# A nanobody against RNA 3'-terminal phosphate cyclase, substitution by substitution

The nanobody covered a largely hydrophobic patch of helices and adjoining loops on a bilaterian RNA 3'-terminal phosphate cyclase. Structures and outcomes here were all computed, and none was confirmed by experiment.

Target sequence: MAAAVEMDGSIMEGGGQILRVTAALSCINGASIRIHKIRAGRSTPGLRPQHLSGLELVRDICCGNLEGGTVGSTEVTLIPGKIKAGKHTADPQTAGSVGLLLQVSLPCALYADGPSELCLKGGTNADMAPQIDYTIKVFKPIVEKFGVHFDCDLRMRLVSLPVLESCW

Starting nanobody: QVQLQESGGGLVQAGGSLRLSCAASGSSSPPLMMGWYRQAPGKQRELLASITIKSYAMYADSVKDRFTISRDNAKNTVYLQINSLKPEDTAVYYCNSFHHTILLEFYDYWGQGTQVTVSS

This is the structural model for those sequences.
Amino acid sequence: MAAAVEMDGSIMEGGGQILRVTAALSCINGASIRIHKIRAGRSTPGLRPQHLSGLELVRDICCGNLEGGTVGSTEVTLIPGKIKAGKHTADPQTAGSVGLLLQVSLPCALYADGPSELCLKGGTNADMAPQIDYTIKVFKPIVEKFGVHFDCDLRMRLVSLPVLESCW
Amino acid sequence: QVQLQESGGGLVQAGGSLRLSCAASGSSSPPLMMGWYRQAPGKQRELLASITIKSYAMYADSVKDRFTISRDNAKNTVYLQINSLKPEDTAVYYCNSFHHTILLEFYDYWGQGTQVTVSS
Repeated sequence: MAAAVEMDGSIMEGGGQILRVTAALSCINGASIRIHKIRAGRSTPGLRPQHLSGLELVRDICCGNLEGGTVGSTEVTLIPGKIKAGKHTADPQTAGSVGLLLQVSLPCALYADGPSELCLKGGTNADMAPQIDYTIKVFKPIVEKFGVHFDCDLRMRLVSLPVLESCW
Repeated sequence: QVQLQESGGGLVQAGGSLRLSCAASGSSSPPLMMGWYRQAPGKQRELLASITIKSYAMYADSVKDRFTISRDNAKNTVYLQINSLKPEDTAVYYCNSFHHTILLEFYDYWGQGTQVTVSS
């Protein structure tokens, strides 16, 4: 039996970045990963809704399994399957960051062997303002250079990316 | 960091073909995407084709029946086969590449360009 790769969730300042990086790499490499000590140094340890939304999106893109994935969990295991082309939607119950959802999901979707469409919904709360600026001012201009279409409806914080579609 | 070097351009008669190459150096991993653009004198730079790390190709409608993009990840090289060339295809052809860091930061690079000239 292959054991999951163990990852200390308190590194990289113990925030959401380690979760996003680890999930994306697990999906891309096809390697099961267990993350523990999730946000152990924070005043409210464990998964927040925005972190869980990203993990669930990656799980769905790779047709995988996510064990221990509940809000508050300090440990989670992602068991990736095969990355499938197609439509993937993330609709977090709370105002998750659209930019962070895109950051974790786009590399995974680009490893599919066909076209994908990412429909990412997110909130408008002030804590996400820097991620929206990064998405619009930096990320969007770069990906559009490669024919990735990027629609953003700021009234609803809806991002729809027909990644790898044959239309622009 | 990453450097892109295009080759394979030149002078060709209408109806002819060329194969453009673009080799990426300075990175140990293949780019997520690579693409080809062209810019004719007095025109905006236009996207012709792009290809993902898994070789899924996308084309502009204007060229999709004449141009073929492919990549060789072992050589970190992307190719553009351009067939049935017309004088209107005369332009500088540019390669670009799209990357991420291990921290999921995104960036791109451009080549210097290679001239394609199609005579009537």

Numbering runs sequentially along each chain, without an antibody scheme. Initially, CDR1 lay against the target's Leu110, Tyr111 and Phe146, CDR2 reached the loops around Pro115 and Leu164, and CDR3 spread over the helices from Val21 to Lys145.

## CDR3 and the target's helices

The first variant combined Y59L and F106L. The binder's Tyr59, in CDR2, had no steady contact, while Phe106, in CDR3, rested on the target's Gln103, Pro107 and Phe139. This variant was predicted to be a weaker binder than the starting design. It had no reliable pose, so its contacts could not be read. Leucine may have covered the patch less well than a flat ring, though Y59L could also have contributed.

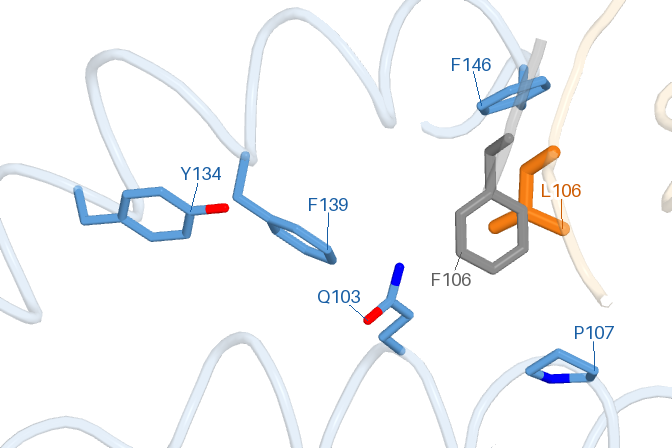
F106L near the target's Gln103, Pro107 and Phe139, with the old side chain gray, the new one orange and target residues blue. Here and below, any dashes link polar atoms that lie close in one sampled model; a bond that most other predictions lack is treated as absent in the text.

Next, F106I was paired with S97I, at a CDR3 serine that only grazed the target's Phe146. Following these substitutions, the binder was expected to bind far more weakly, and it could not be placed with confidence. Isoleucine might fit poorly in the ring's place or crowd the base of CDR3 at 97. The starting design remained the running best.

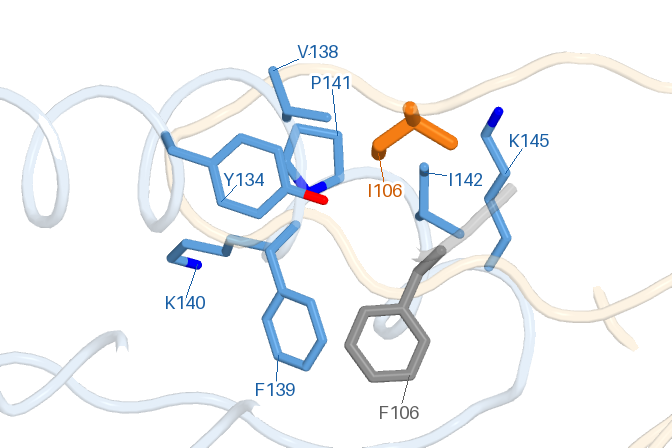
F106I laid onto the earlier pose, near the target's Tyr134, Phe139 and Ile142.

## The CDR1 and CDR2 face and the Lys145 edge

L32V shortened a CDR1 residue lying on the target's Leu110 and Tyr111, and Y59F removed the hydroxyl from the uncommitted Tyr59. Modeling suggested that the binder gained affinity, and this became the running best. Val32 kept both contacts, and Phe59 brushed the target's Trp168. The binder's Lys54 gained a hydrogen bond to the Tyr111 backbone and Met58 reached Val148 and Trp168, while Leu104 lost its hydrogen bond to Gln103. The binder may have settled slightly differently, but neither substitution could be credited alone.

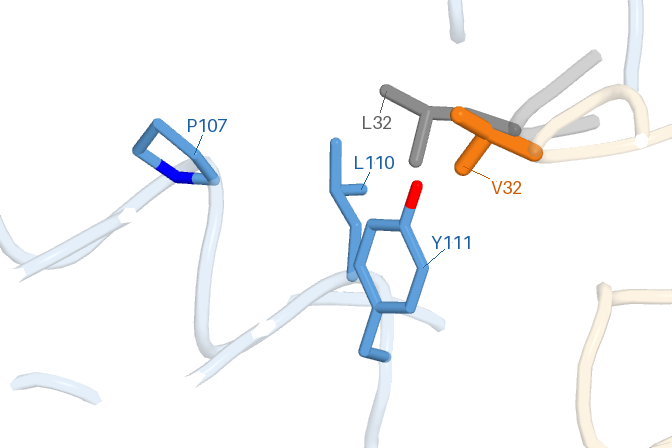
L32V beside the target's Pro107, Leu110 and Tyr111.

S50L came with Y107G. Ser50, in CDR2, sat against the target's Phe146 and hydrogen-bonded to its backbone, whereas Tyr107, in CDR3, only skimmed Ile142. The prediction was a large loss in affinity relative to the running best, with no dependable pose. Leucine cannot make serine's side-chain hydrogen bond and needs more room, and glycine may have loosened CDR3.

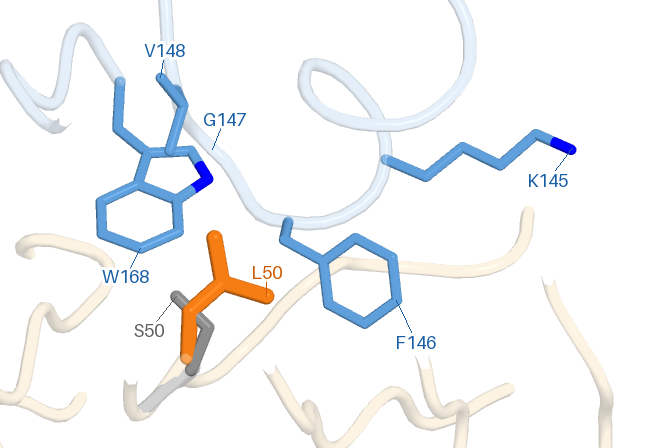
S50L laid onto the earlier pose, near the target's Lys145, Phe146 and Val148.

V32S and D108S put serine at two contact sites. Val32 touched the target's Leu110 and Tyr111, and Asp108, in CDR3, lay against Ile142 and formed a salt bridge with Lys145. This variant behaved in the model as a severely compromised binder, without a convincing pose. Losing either the nonpolar contact or the charge pair could explain that.

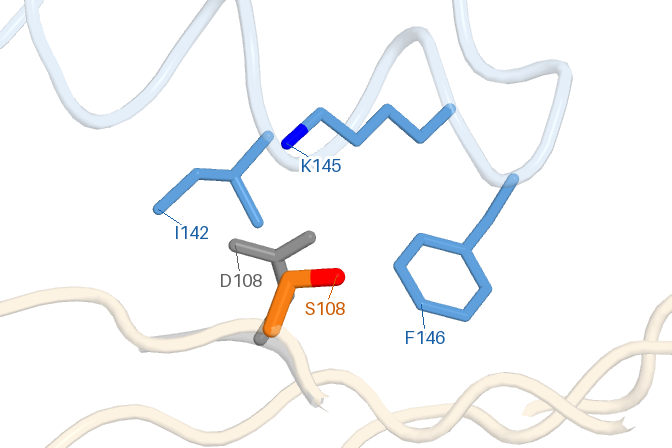
D108S laid onto the earlier pose, near the target's Ile142, Lys145 and Phe146.

## Along the CDR3 loop

F98V and L104V shrank two CDR3 side chains. Phe98 contacted the target's Leu110, Phe139, Ile142, Val143 and Phe146, and Leu104 now lay on Leu25 and Pro107. With both changed, the binder was predicted to bind much more weakly, and its placement was uncertain. Valine may have been too short to reach the helices from one or both positions.

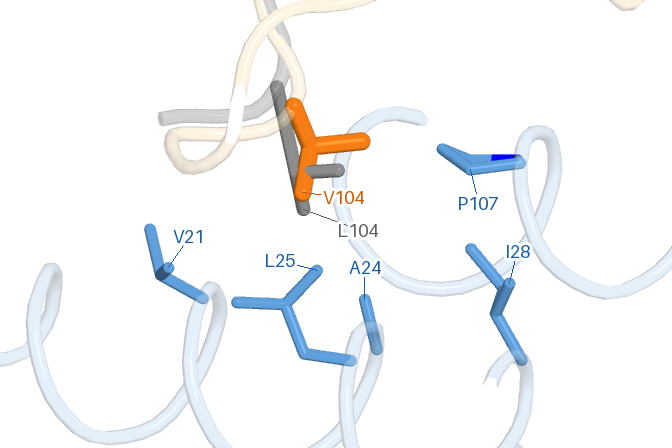
L104V near the target's Val21, Leu25 and Pro107.

Y107D alone replaced the tyrosine that skimmed the target's Ile142. Modeling suggested a steep drop in affinity and gave no trustworthy pose. So slight a contact hardly explained the loss. The ring may have supported CDR3's shape, which would also fit the glycine variant, and a new negative charge beside the binder's Asp108 may have hurt.

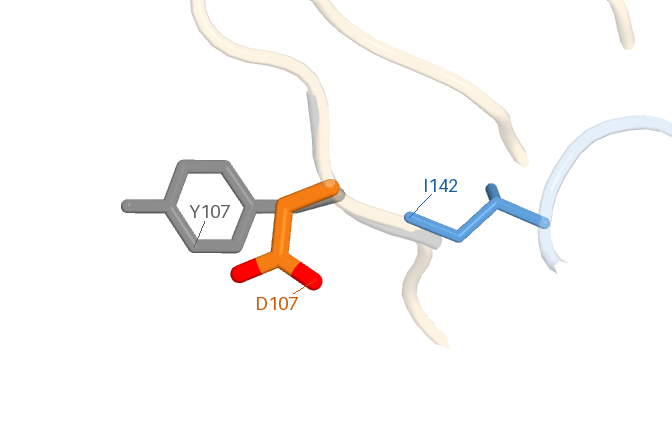
Y107D beside the target's Ile142.

## Around the target's Phe146 and Tyr111

M34R changed a CDR1 methionine that made only glancing contact with the target's Phe146. Affinity was expected to fall far below that of the running best, and no reliable pose emerged. This position usually points into a nanobody's core, so a poorly buried charge was a plausible cause.

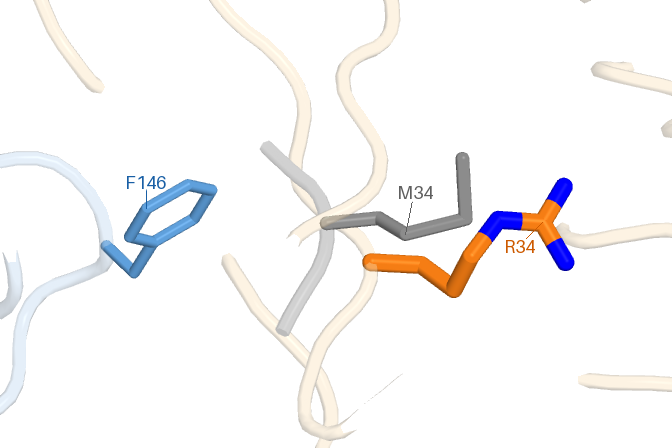
M34R near the target's Phe146.

I53Y, at a CDR2 residue touching the target's Tyr111, was combined with F98L, at the ring nestled among Leu110, Phe139, Ile142, Val143 and Phe146. The variant was modeled as an improved binder and became the running best. Tyr53 stayed on Tyr111, while Leu98 kept only Phe146. The binder's Tyr56 and Met58 picked up Leu164, and Asp108 picked up Phe146. Aromatic packing at 53 may have helped, although the pair did not separate the effects. Phe98's broad contacts were apparently dispensable in this combination.

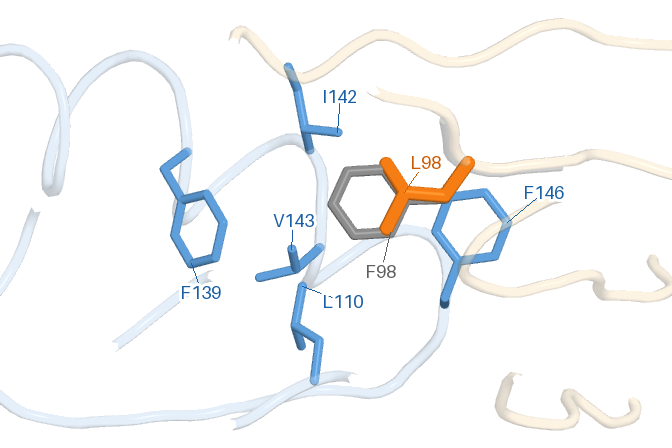
F98L among the target's Leu110, Phe139, Ile142, Val143 and Phe146.

M34W returned to the methionine at the fringe of the target's Phe146. Following it, the binder was predicted to bind more strongly, and the substitution was carried forward. Trp34 itself still only grazed Phe146. The gains appeared in CDR2, where Tyr56 reached the target's Ser166, Met58 reached Glu165, and Phe59 formed a backbone-to-backbone hydrogen bond with Ser166. A bulky, uncharged side chain may have repacked the nanobody and shifted CDR2, consistent with an inward-facing site that disfavored arginine.

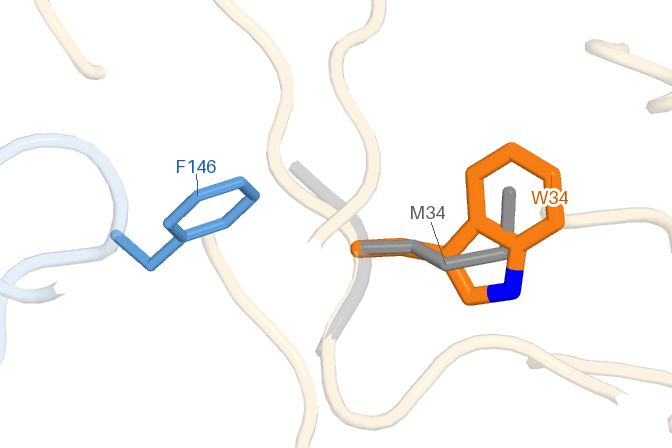
M34W near the target's Phe146.

## CDR2, the target's loops and the neighboring patch

Y56R and M58N made two CDR2 residues more polar. Tyr56 covered the target's Gly114, Pro115, Leu164 and Ser166, and Met58 lay along Leu164, Glu165, Ser166 and Trp168. Modeling suggested that the binder lost affinity, so neither was kept. Arg56 instead met Asp113 and hydrogen-bonded to its backbone, Asn58 had no lasting contact, and Phe59's bond to Ser166 disappeared. One new hydrogen bond probably could not replace so much packing.

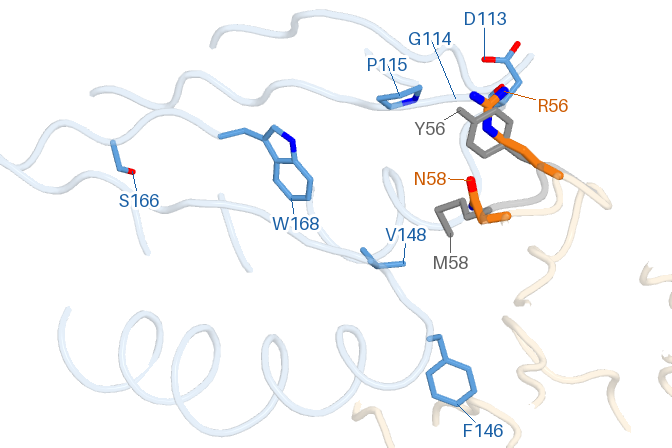
Y56R and M58N near the target's Asp113, Pro115, Ser166 and Trp168.

F59Y was then paired with F106W. Phe59's backbone hydrogen-bonded to the target's Ser166 and Trp168, and Phe106 sat on Pro107, Leu110, Phe139 and Ile142. The computed result was lower affinity than the running best. Trp106 gained packing and a backbone hydrogen bond with Tyr134 but left Ile142. Tyr59 had no steady contact, and the binder's Asp61 lost its backbone bond to Trp168. Either the larger ring or the added hydroxyl may have pulled the binder away from the target's C-terminal stretch.

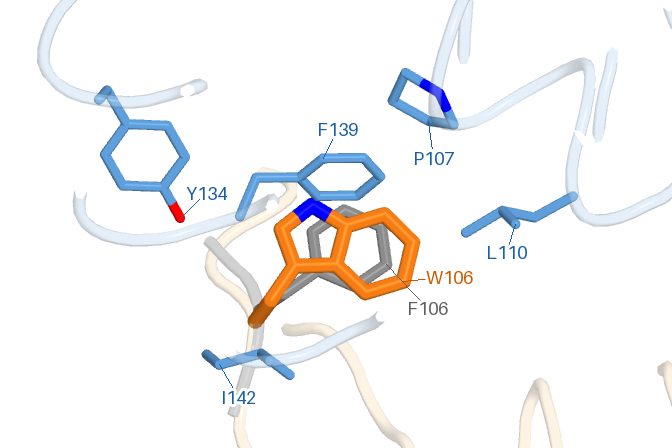
F106W among the target's Pro107, Leu110, Tyr134, Phe139 and Ile142.

Y53I restored the original residue at the position touching the target's Tyr111. This variant was predicted to be a much poorer binder. Ile53 still touched Tyr111, but the binder's Leu47, Tyr56 and Met58 lost Trp168, Ser166 and Glu165, respectively. This single change showed that Tyr53 mattered in the running best, perhaps because its ring held CDR2 in position.

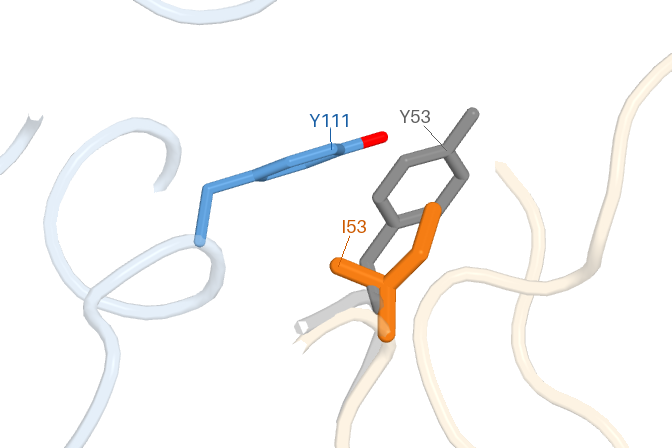
Y53I beside the target's Tyr111.

V32F enlarged the residue on the target's Leu110 and Tyr111, while F106G removed the ring covering Pro107, Leu110, Phe139 and Ile142. Following these, the binder was expected to bind far more weakly, and no pose was credible. Crowding at 32, a cavity at 106, or both could have been responsible.

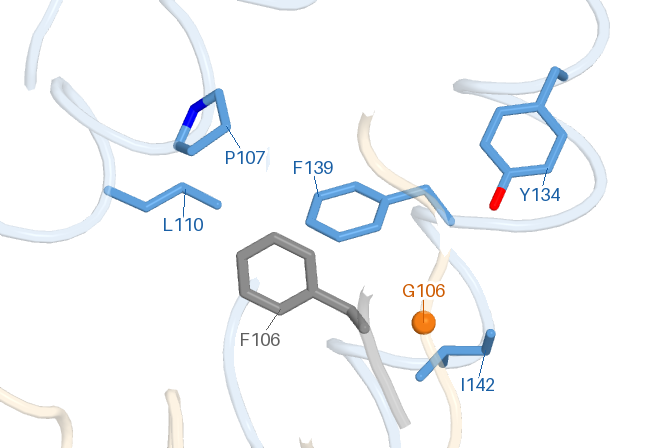
F106G near the target's Pro107, Leu110, Phe139 and Ile142.

F59S removed the ring from the residue whose backbone paired with the target's Ser166 and Trp168. Modeling suggested that the binder retained about the same affinity, and the running best stood. Ser59 kept both hydrogen bonds, which suggested that the main chain did the work here.

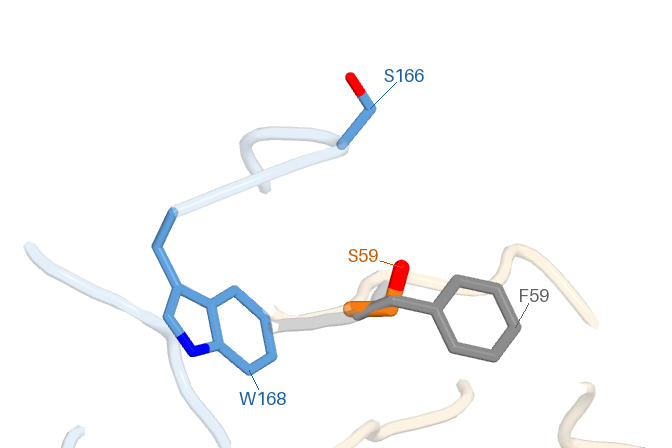
F59S beside the target's Ser166 and Trp168.

## The whole interface

The best design carried L32V, M34W, I53Y, Y59F and F98L. It had a confidently modeled interface and was predicted to bind far better than the starting nanobody.

Final sequence: QVQLQESGGGLVQAGGSLRLSCAASGSSSPPVMWGWYRQAPGKQRELLASITYKSYAMFADSVKDRFTISRDNAKNTVYLQINSLKPEDTAVYYCNSLHHTILLEFYDYWGQGTQVTVSS

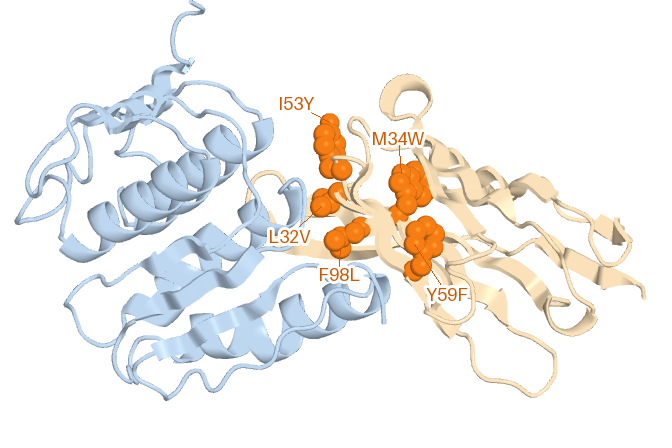
The final complex, with the target pale blue, the binder pale orange and side chains that differ from the start as orange spheres.

## What this target wants

The predictions favored hydrophobic coverage of the target's helices: binder Val32 on Leu110 and Tyr111, Leu104 on Val21, Leu25 and Pro107, and Phe106 between Pro107 and Phe139. Leucine sufficed at 98, against Phe146. Every variant replacing Phe106 fared worse, although each carried another substitution.

Along the target's loops, they favored Tyr53 against Tyr111, with Tyr56 and Met58 packing around Leu164 and the backbones of binder residues 59 and 61 pairing with the Ser166–Trp168 stretch. Either phenylalanine or serine served at 59. The best design also kept a small hydrogen-bonding Ser50 at the target's Phe146 backbone and an acidic Asp108 opposite Lys145, though neither was tested alone.

Positions with little direct contact mattered too, with tryptophan preferred at 34 and tyrosine worth keeping at 107. The clearest things to avoid, by these predictions, were arginine at 34, aspartate at 107 and isoleucine at 53. Paired substitutions also argued against making 56 and 58 more polar or cutting 98 and 104 down to valine together.